Side-chain swaps in a minibinder against a Nitrospirota nucleotidyltransferase domain protein

The target is the polymerase beta nucleotidyltransferase domain-containing protein from Nitrospirota.

Target sequence: MQKLNGYKMKELGIIAVYLFGSEAEGTTTVRSDIDIGIILKDPKKLEDTLPLYNAIYSELSKVFNPTFFKEIDIVFLQNAPITLQHNAIIYGKVIYEEDPIRRADYEERVINQYMDFKPILEYFDKVASKRYAS

Starting binder sequence: SSYEKIENIFENVLSKQVRSNPEAKDKILKNGEKYFDAFAAIQDAAYDLYDELGADLETIEKVLEKVLAAILSGSDDFSSAIAEFERLLQ

A model of the two together, with the target as the first chain:
């Protein structure tokens, strides 16, 4: 499998790319999509990702060779819920990084934000279990 | 799914507001059942706005930001926050 073109990733303003979901966890089926998480350098680009989407998909297609049954699903992680971001960085695999320090800074922020929110998630899980368990 | 989109927006708004306001986190943890019930109701109403009234997701996000901020900053009476939610829909 080819590696992502680092010059193109940098030109597109991408600081990290994660492979996550079933492909990263080894639970792949014939219909499992290829889940790709993108971290952008400029947060203003997150307000309208459509111009970048096609260029990113084109580069990913060179590496992953999508088929009828396996499509590439691009997630701009910074726009995703903190629980999805946390899952991607903990269980996913890094397949591109511009700078290890910038990626580490992003991951530290996500972990800190998730751990701050986690007690609320756990409390609500307990409440939901009481309401819907039988 | 459409409901999952609403859940994702709701989580994003809530987590950001809790992160910026430690007192809100403490309020929720002190009385989590009351907040869970209120948040579930608001989330269901936001889905109805999306599904029944055709509101776009950007509008729903802005409304949720106002309603959750009101709930997290206010007293235990959520009625005025819900009334504000309904006003913003008109």
């Amino acid at each position: 499998m080819q590696k992502l073109n680092g010059y193109k990733m940098k030109e597109l303003g991408i600081i990290a790319v994660y492979l996550f979901g079933s492909e990263a966890e080894g639970t792949t089926t014939v219909r499992s999509d290829i889940d790709i998480g993108i971290i952008l350098k400029d947060p203003k680009k997150l307000e309208d990702t459509l111009p970048l989407y096609n260029a990113i998909y084109s580069e990913l297609s060179k590496v992953f060779n999508p088929t009828f049954f396996k499509e590439i699903d691009i997630v701009f992680l910074q726009n995703a819920p903190i629980t999805l971001q946390h899952n991607a960085i903990i269980y996913g695999k890094v397949i591109y990084e511009e700078d290890p320090i910038r990626r580490a800074d992003y991951e530290e922020r996500v972990i800190n934000q998730y751990m701050d929110f986690k007690p609320i998630l756990e409390y609500f899980d307990k409440v939901a279990s009481k309401r819907y368990a039988s | 799914s459409s409901y999952e989109k609403i859940e994702n927006i709701f989580e994003n708004v809530l987590s950001k507001q809790v992160r910026s306001n430690p007192e809100a986190k403490d309020k929720i943890l002190k009385n989590g059942e009351k907040y869970f019930d209120a948040f579930a109701a608001i989330q269901d109403a936001a889905y109805d706005l999306y599904d029944e009234l055709g509101a776009d997701l950007e509008t729903i996000e802005k409304v949720l930001e106002k309603v959750l901020a009101a709930i997290l900053s206010g007293s235990d009476d959520f009625s005025s926050a819900i009334a504000e939610f309904e006003r913003l829909l008109q």

All structures and binding effects described here are predicted by computation rather than measured in a laboratory.

1. The first candidate combines N8D, R19M and E61R. In the binder's first helix, Asn8 rests on target Pro81 and Arg19 on target Gln113, while Glu61, in the fourth helix, has no lasting partner. The predicted outcome for engagement of the target is an improvement, and all three swaps enter the working design. Asp8 keeps the Pro81 contact, Arg61 has no steady partner, and Met19 reaches target Arg109 as well as Gln113. Removing a positive charge near Arg109 may help, although no swap can be credited alone.

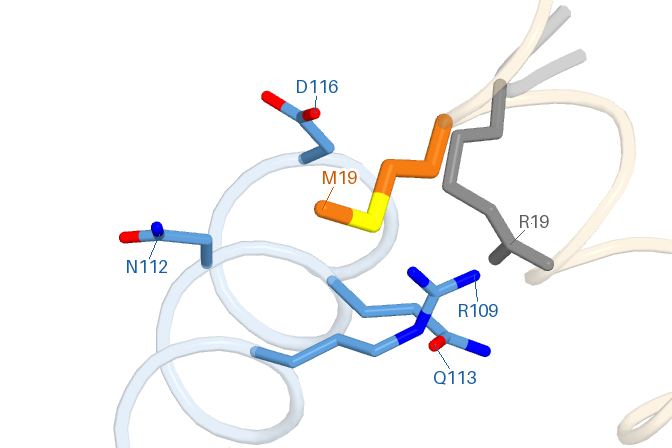
R19M beside target Arg109, Asn112, Gln113 and Asp116, with the old side chain gray, the new one orange and target residues blue. Only one of the repeated predictions is pictured each time, with dashes for its possible hydrogen bonds; the description keeps to bonds found in a majority of the models.

2. Next come N12Y, E33N and F39I. Binder Asn12 hydrogen-bonds to the backbone of target Gln78, Asn79 and Ala80. In the third helix, Glu33 touches target Val127 and pairs with Lys130, while Phe39 meets target Phe124. In summary, the prediction is a large setback. No reliable bound arrangement emerges, so the cause is uncertain, but the swaps put hydrogen bonds, a salt bridge and aromatic packing at risk together.

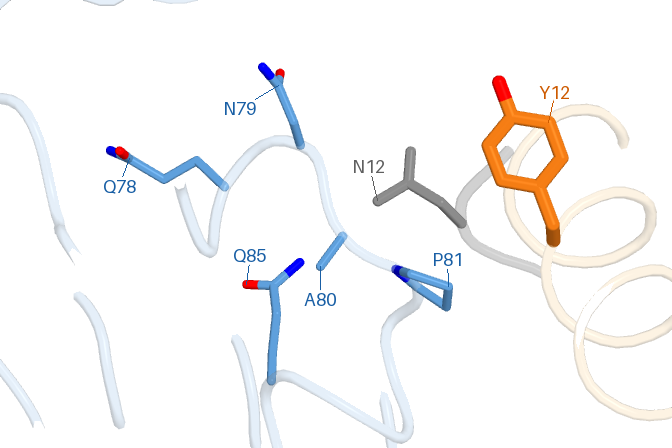
N12Y with target Gln78, Asn79, Ala80, Pro81 and Gln85.

3. E11M, N12Y and S15F all alter the first helix. Binder Glu11 lies against target Pro81, Ile82 and Phe117 and hydrogen-bonds to Thr83 and the backbone of Ile82 and Thr83. Asn12 binds the preceding backbone, and Ser15 hydrogen-bonds to target Gln113. Incorporating these swaps is expected to reduce affinity sharply. Met11 retains only Phe117, Tyr12 only Asn79, and Phe15 keeps its neighbours without the hydrogen bond. Added hydrophobic bulk apparently cannot replace this polar network.

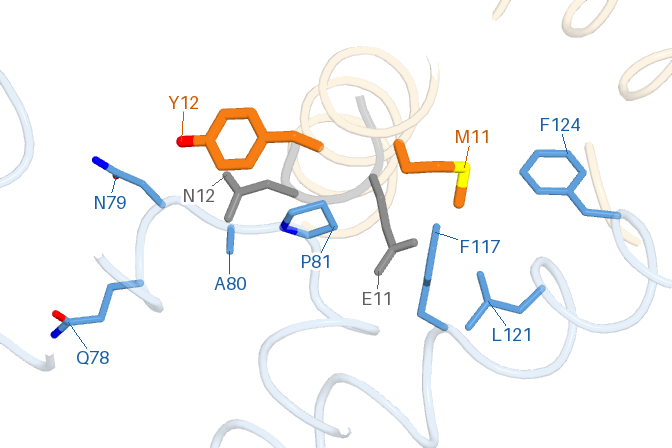
E11M and N12Y with target Gln78 to Pro81, Phe117, Leu121 and Phe124.

4. This candidate carries N12Q, M19S and F36Y. Binder Asn12 holds the target backbone from Gln78 to Ala80, Met19 touches Arg109 and Gln113, and Phe36 lies against target Phe124, Val127, Ala128 and Arg131. If tested, it is expected to come out level with the working design, which is retained. Gln12 still bonds to the Gln78 backbone, Ser19 still touches Gln113, and Tyr36 keeps the same partners. Preserving an amide and an aromatic ring probably preserves much of the fit.

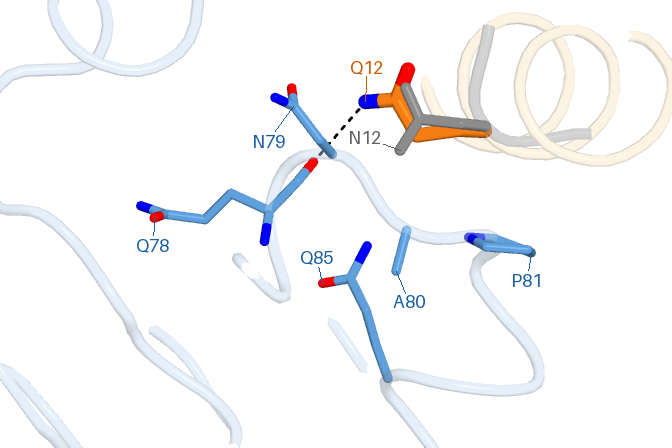
N12Q with target Gln78 to Pro81 and Gln85.

5. E11M is now joined by G32K and E33G. Binder Glu11 bonds to target Ile82 and Thr83, Gly32 grazes Tyr123 and Phe124, and Glu33 pairs with Lys130. This binder is predicted to be a much weaker hit than the working design, and its placement is unresolved. Methionine cannot reproduce the carboxylate's hydrogen bonds, lysine may crowd the aromatic rings, and glycine at 33 may loosen the helix.

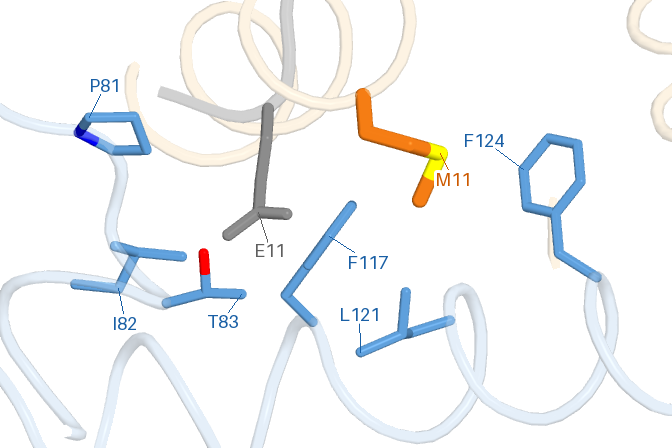
E11M with target Pro81, Ile82, Thr83, Phe117, Leu121 and Phe124.

6. The swaps here are I28V, F36Y and R61Q. Ile28, in the binder's second helix, touches target Ile120 and Phe124; Phe36 covers the stretch from Phe124 to Arg131; Arg61 has no steady partner. The computed outcome is a heavy loss, with no dependable model of the complex. Since candidate 4 tolerates Tyr36, suspicion falls on the other swaps, particularly the shorter valine, which could leave a hydrophobic gap.

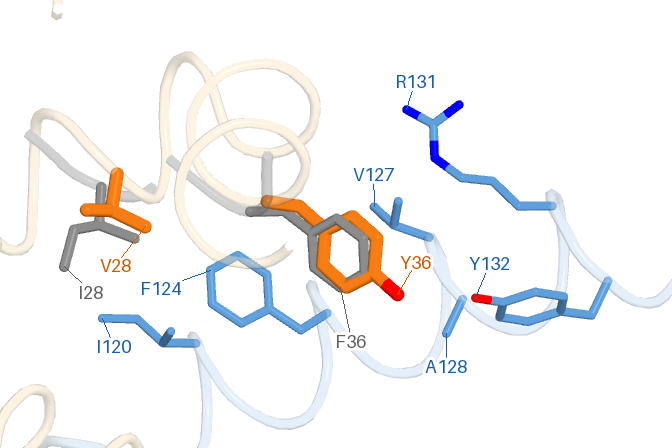
F36Y and I28V with target Ile120, Phe124, Val127, Ala128, Arg131 and Tyr132.

7. E11V and K16R replace binder Glu11, the partner of target Ile82 and Thr83, and Lys16, which hydrogen-bonds to the backbone of target Gln78. The predicted result is a severe setback, and the binder finds no convincing position. Arginine preserves lysine's charge, whereas valine is short, nonpolar and less suited to a helix, making E11V the likelier cause.

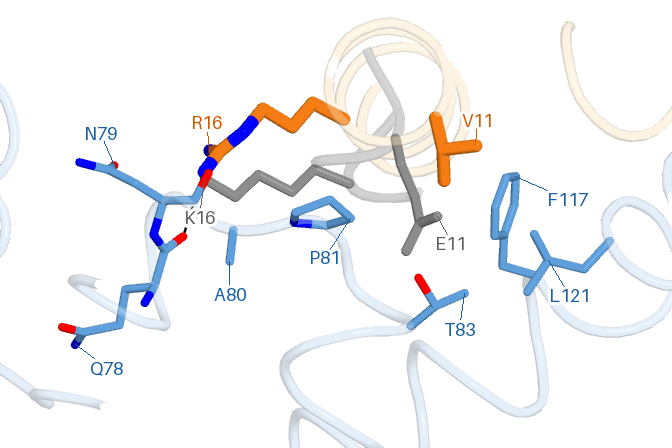
E11V and K16R with target Gln78 to Pro81, Thr83, Phe117 and Leu121.

8. N12S and K16Q change binder residues that hydrogen-bond to the target backbone around Gln78, and L53N changes one with no regular target contact. Incorporating them is predicted to reduce affinity. Ser12 and Gln16 only brush the target, both losing their backbone bonds, and Asn53 stays out of contact. Serine is probably too short to stand in for an amide, though L53N could also disturb the binder's fold.

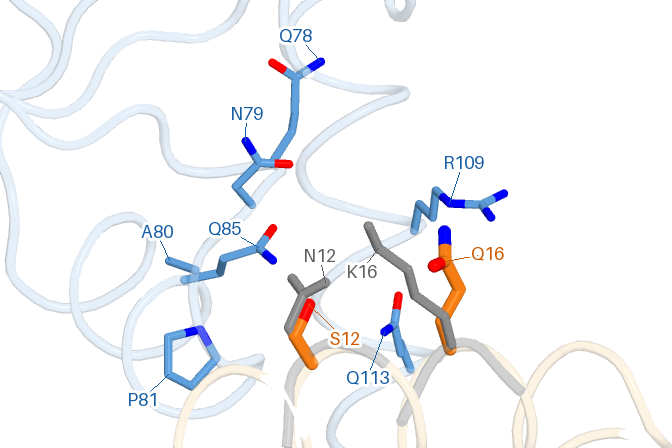
N12S and K16Q with target Gln78 to Pro81, Gln85, Arg109 and Gln113.

9. D8E and V18P affect binder Asp8, on target Pro81, and Val18, on target Ile120. This candidate is expected to finish far behind the working design. Its binding mode is undetermined, but proline lacks the backbone hydrogen that a helix needs. Distortion of the first helix is therefore a more plausible explanation than the slightly longer acid at 8.

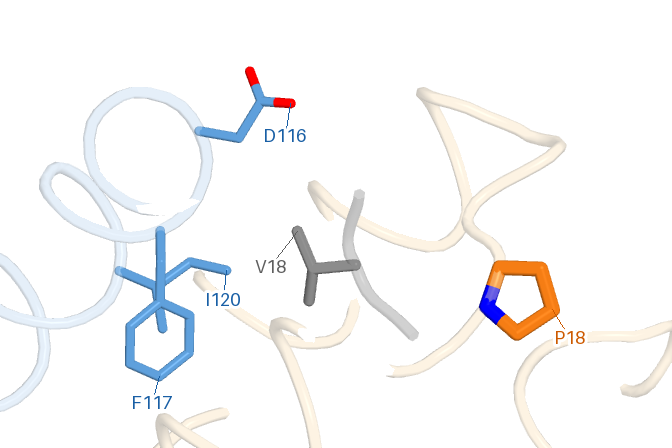
V18P, laid onto the working design's pose, with target Asp116, Phe117 and Ile120.

10. N12Y, L14V and E33D are combined. Binder Asn12 bonds to the target backbone at Gln78 to Ala80, Leu14 leans on Phe117, and Glu33 reaches Val127 and Lys130. The modelled binder is a far weaker hit, without a trustworthy docked structure. Shortening residues 14 and 33 may cost contacts, but all three candidates with Tyr12 fare badly, suggesting that its ring suits this loop poorly.

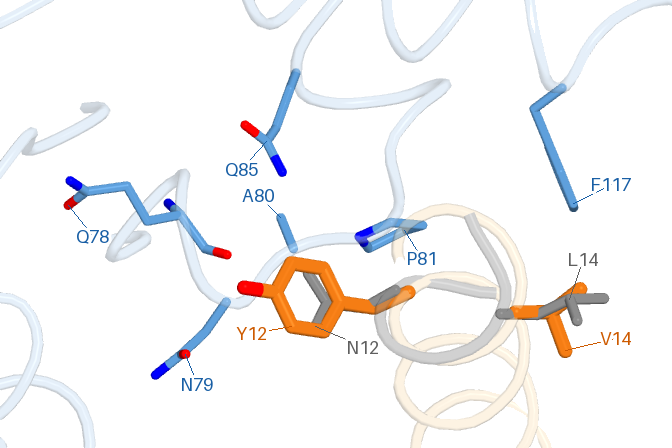
N12Y and L14V, laid onto the working design's pose, with target Gln78 to Pro81, Gln85 and Phe117.

11. F36Y is paired with F78P. Binder Phe36 sits against target Phe124, Val127, Ala128 and Arg131, while binder Phe78 lies in a loop with no stable target contact. The predicted outcome for engagement is an improvement, and both swaps join the working design. Tyr36 keeps the same partners, Pro78 gains none, and binder Lys25 now touches target Ile120. These contacts do not clearly explain the gain. Proline may stiffen the loop, or the tyrosine hydroxyl may suit the polar edge near Arg131.

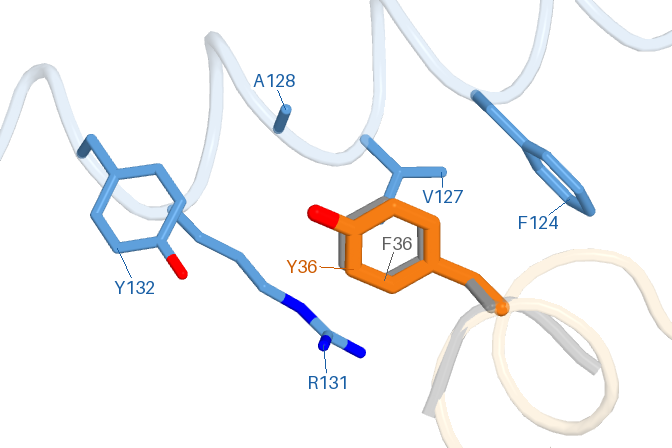
F36Y with target Phe124, Val127, Ala128, Arg131 and Tyr132.

12. The next swaps are M19S, A38V and E86K. Binder Met19 now touches target Asn112 and Gln113, while Ala38 and Glu86 lack steady partners. Overall, the change is computed to be neutral and is not adopted. Ser19 keeps Gln113 and hydrogen-bonds to target Asp116, but binder Ser15 loses its hold on Gln113, so the gain and loss may cancel. Val38 and Lys86 stay out of contact.

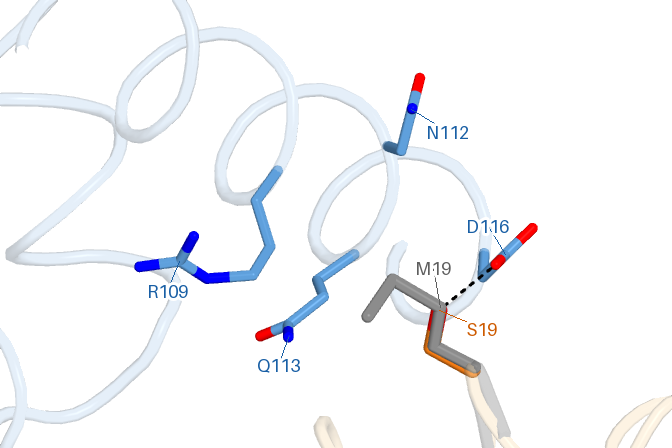
M19S with target Arg109, Asn112, Gln113 and Asp116.

13. E11D, K16G and Y35F are tried together. Binder Glu11 bonds to target Ile82 and Thr83, whereas Lys16 now only skims Gln78 and Gln113, and Tyr35 skims Phe124. Incorporating the set is expected to lower affinity greatly. Asp11 loses the hydrogen bonds and merely grazes Phe117, while Gly16 and Phe35 remain marginal. Aspartate has the same charge as glutamate but seems to lack the reach, and glycine may also weaken the helix.

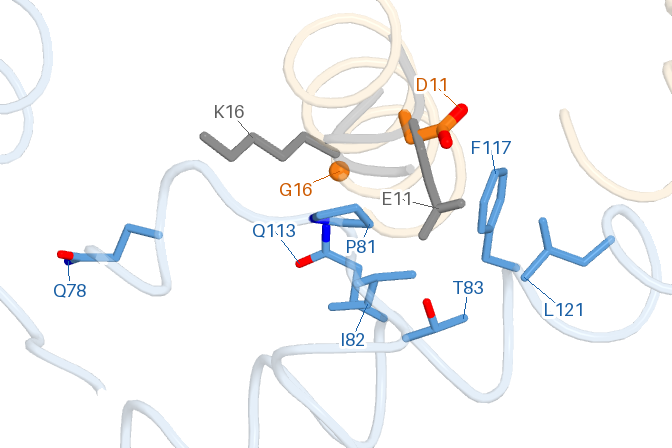
E11D and K16G with target Gln78, Pro81 to Thr83, Gln113, Phe117 and Leu121.

14. This candidate introduces D8Y, I28F and E58R. Binder Asp8 touches target Pro81, Ile28 sits against Ile120 and Phe124, and Glu58 lies close to the like-charged target Glu47. It is predicted to fall well behind the working design, with no credible bound geometry. Arginine should in principle suit Glu47, so crowding by one of the new rings seems more likely. Alongside candidate 6, this hints that position 28 is sensitive to size in both directions.

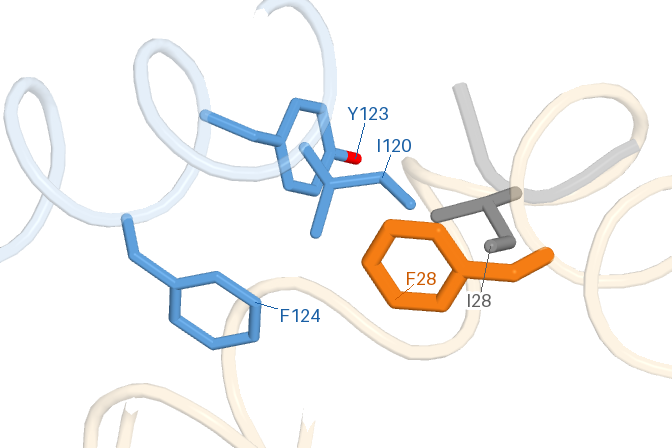
I28F with target Ile120, Tyr123 and Phe124.

15. E11D and E58Q alter binder Glu11, bonded to target Ile82 and Thr83, and Glu58, beside target Glu47. The resulting binder is a much weaker predicted hit. Asp11 touches only Phe117, and Gln58 makes slight contact with Glu47. Removing a repulsion should not in itself hurt, so the shortened acid and its missing hydrogen bonds are the probable cause.

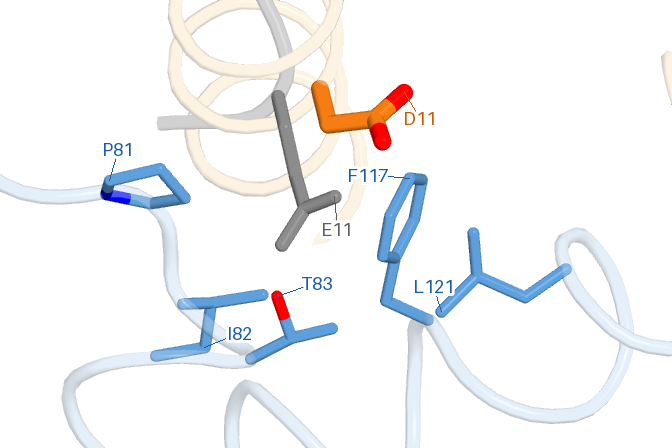
E11D with target Pro81, Ile82, Thr83, Phe117 and Leu121.

16. E11L is combined with R61I. Binder Glu11 holds target Ile82 and Thr83, and Arg61 in the working design now touches target Asn79 and hydrogen-bonds to its backbone. The predicted outcome is a large loss, and the complex cannot be modelled with assurance. Neither new side chain can form hydrogen bonds, so the binder probably gives up both polar attachments.

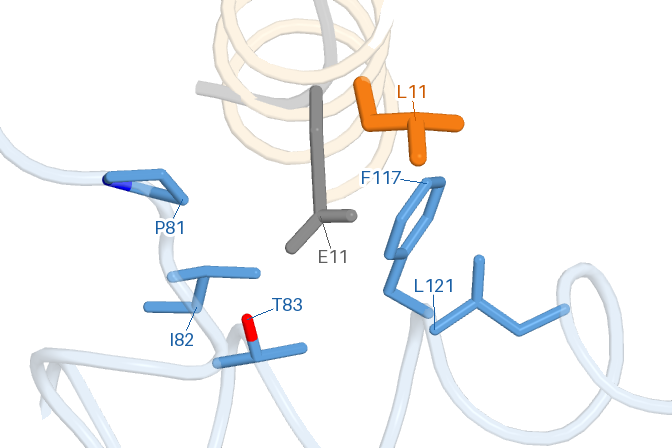
E11L with target Pro81, Ile82, Thr83, Phe117 and Leu121.

17. M19S is paired with K34R. Binder Met19 touches target Asn112 and Gln113, and Lys34 has no consistent partner. In sum, the predicted change is neutral, and the working design stands. Ser19 again bonds to target Asp116 while binder Ser15 releases Gln113. Binder Lys62 gains a salt bridge to target Glu47, Lys25 leaves target Ile120, and Arg34 finds no partner. These exchanges appear to balance.

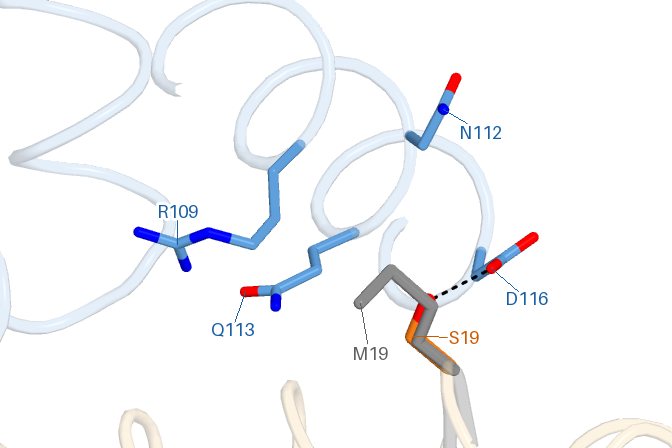
M19S with target Arg109, Asn112, Gln113 and Asp116.

The best design is candidate 11, which carries N8D, R19M, F36Y, E61R and F78P. It is predicted to bind far better than the starting design, through a confidently modelled interface.

Final binder sequence: SSYEKIEDIFENVLSKQVMSNPEAKDKILKNGEKYYDAFAAIQDAAYDLYDELGADLETIRKVLEKVLAAILSGSDDPSSAIAEFERLLQ

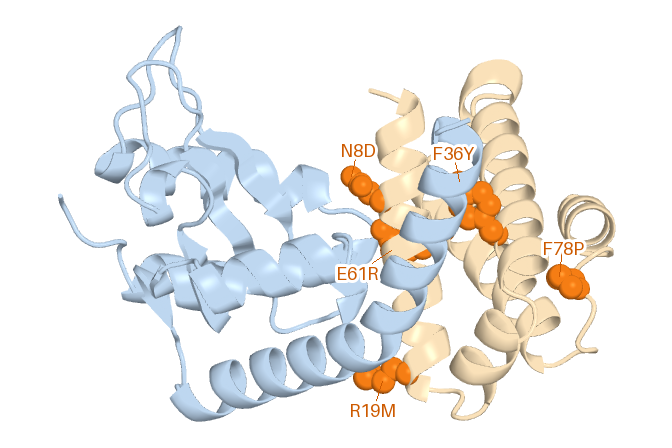
The final complex, with the target pale blue, the binder pale orange and side chains that differ from the start as orange spheres.

The predictions favor a binder that joins precise hydrogen bonding at target Gln78 to Thr83 with hydrophobic cover of the helix running from Phe117 to Ala128. Because swaps always come in groups, the preferences at single positions are inferences. The clearest is glutamate at binder position 11, which reaches Ile82 and Thr83: every candidate with aspartate, methionine, valine or leucine there fares far worse. Position 12 favors an amide, asparagine or glutamine, over serine or tyrosine. Serine at 15 and arginine at 61 add bonds to target Gln113 and Asn79, while position 19 accepts methionine or serine.

Along the target helix, the favored binder keeps aliphatic side chains at 14, 18, 28 and 29 against Phe117, Ile120, Tyr123 and Phe124, aromatic rings at 36 and 39 against Phe124, and aspartate at 37 opposite Arg131. The predictions argue against trading hydrogen bonds for hydrophobic bulk, resizing Ile28, or placing proline or glycine within the contacting helices.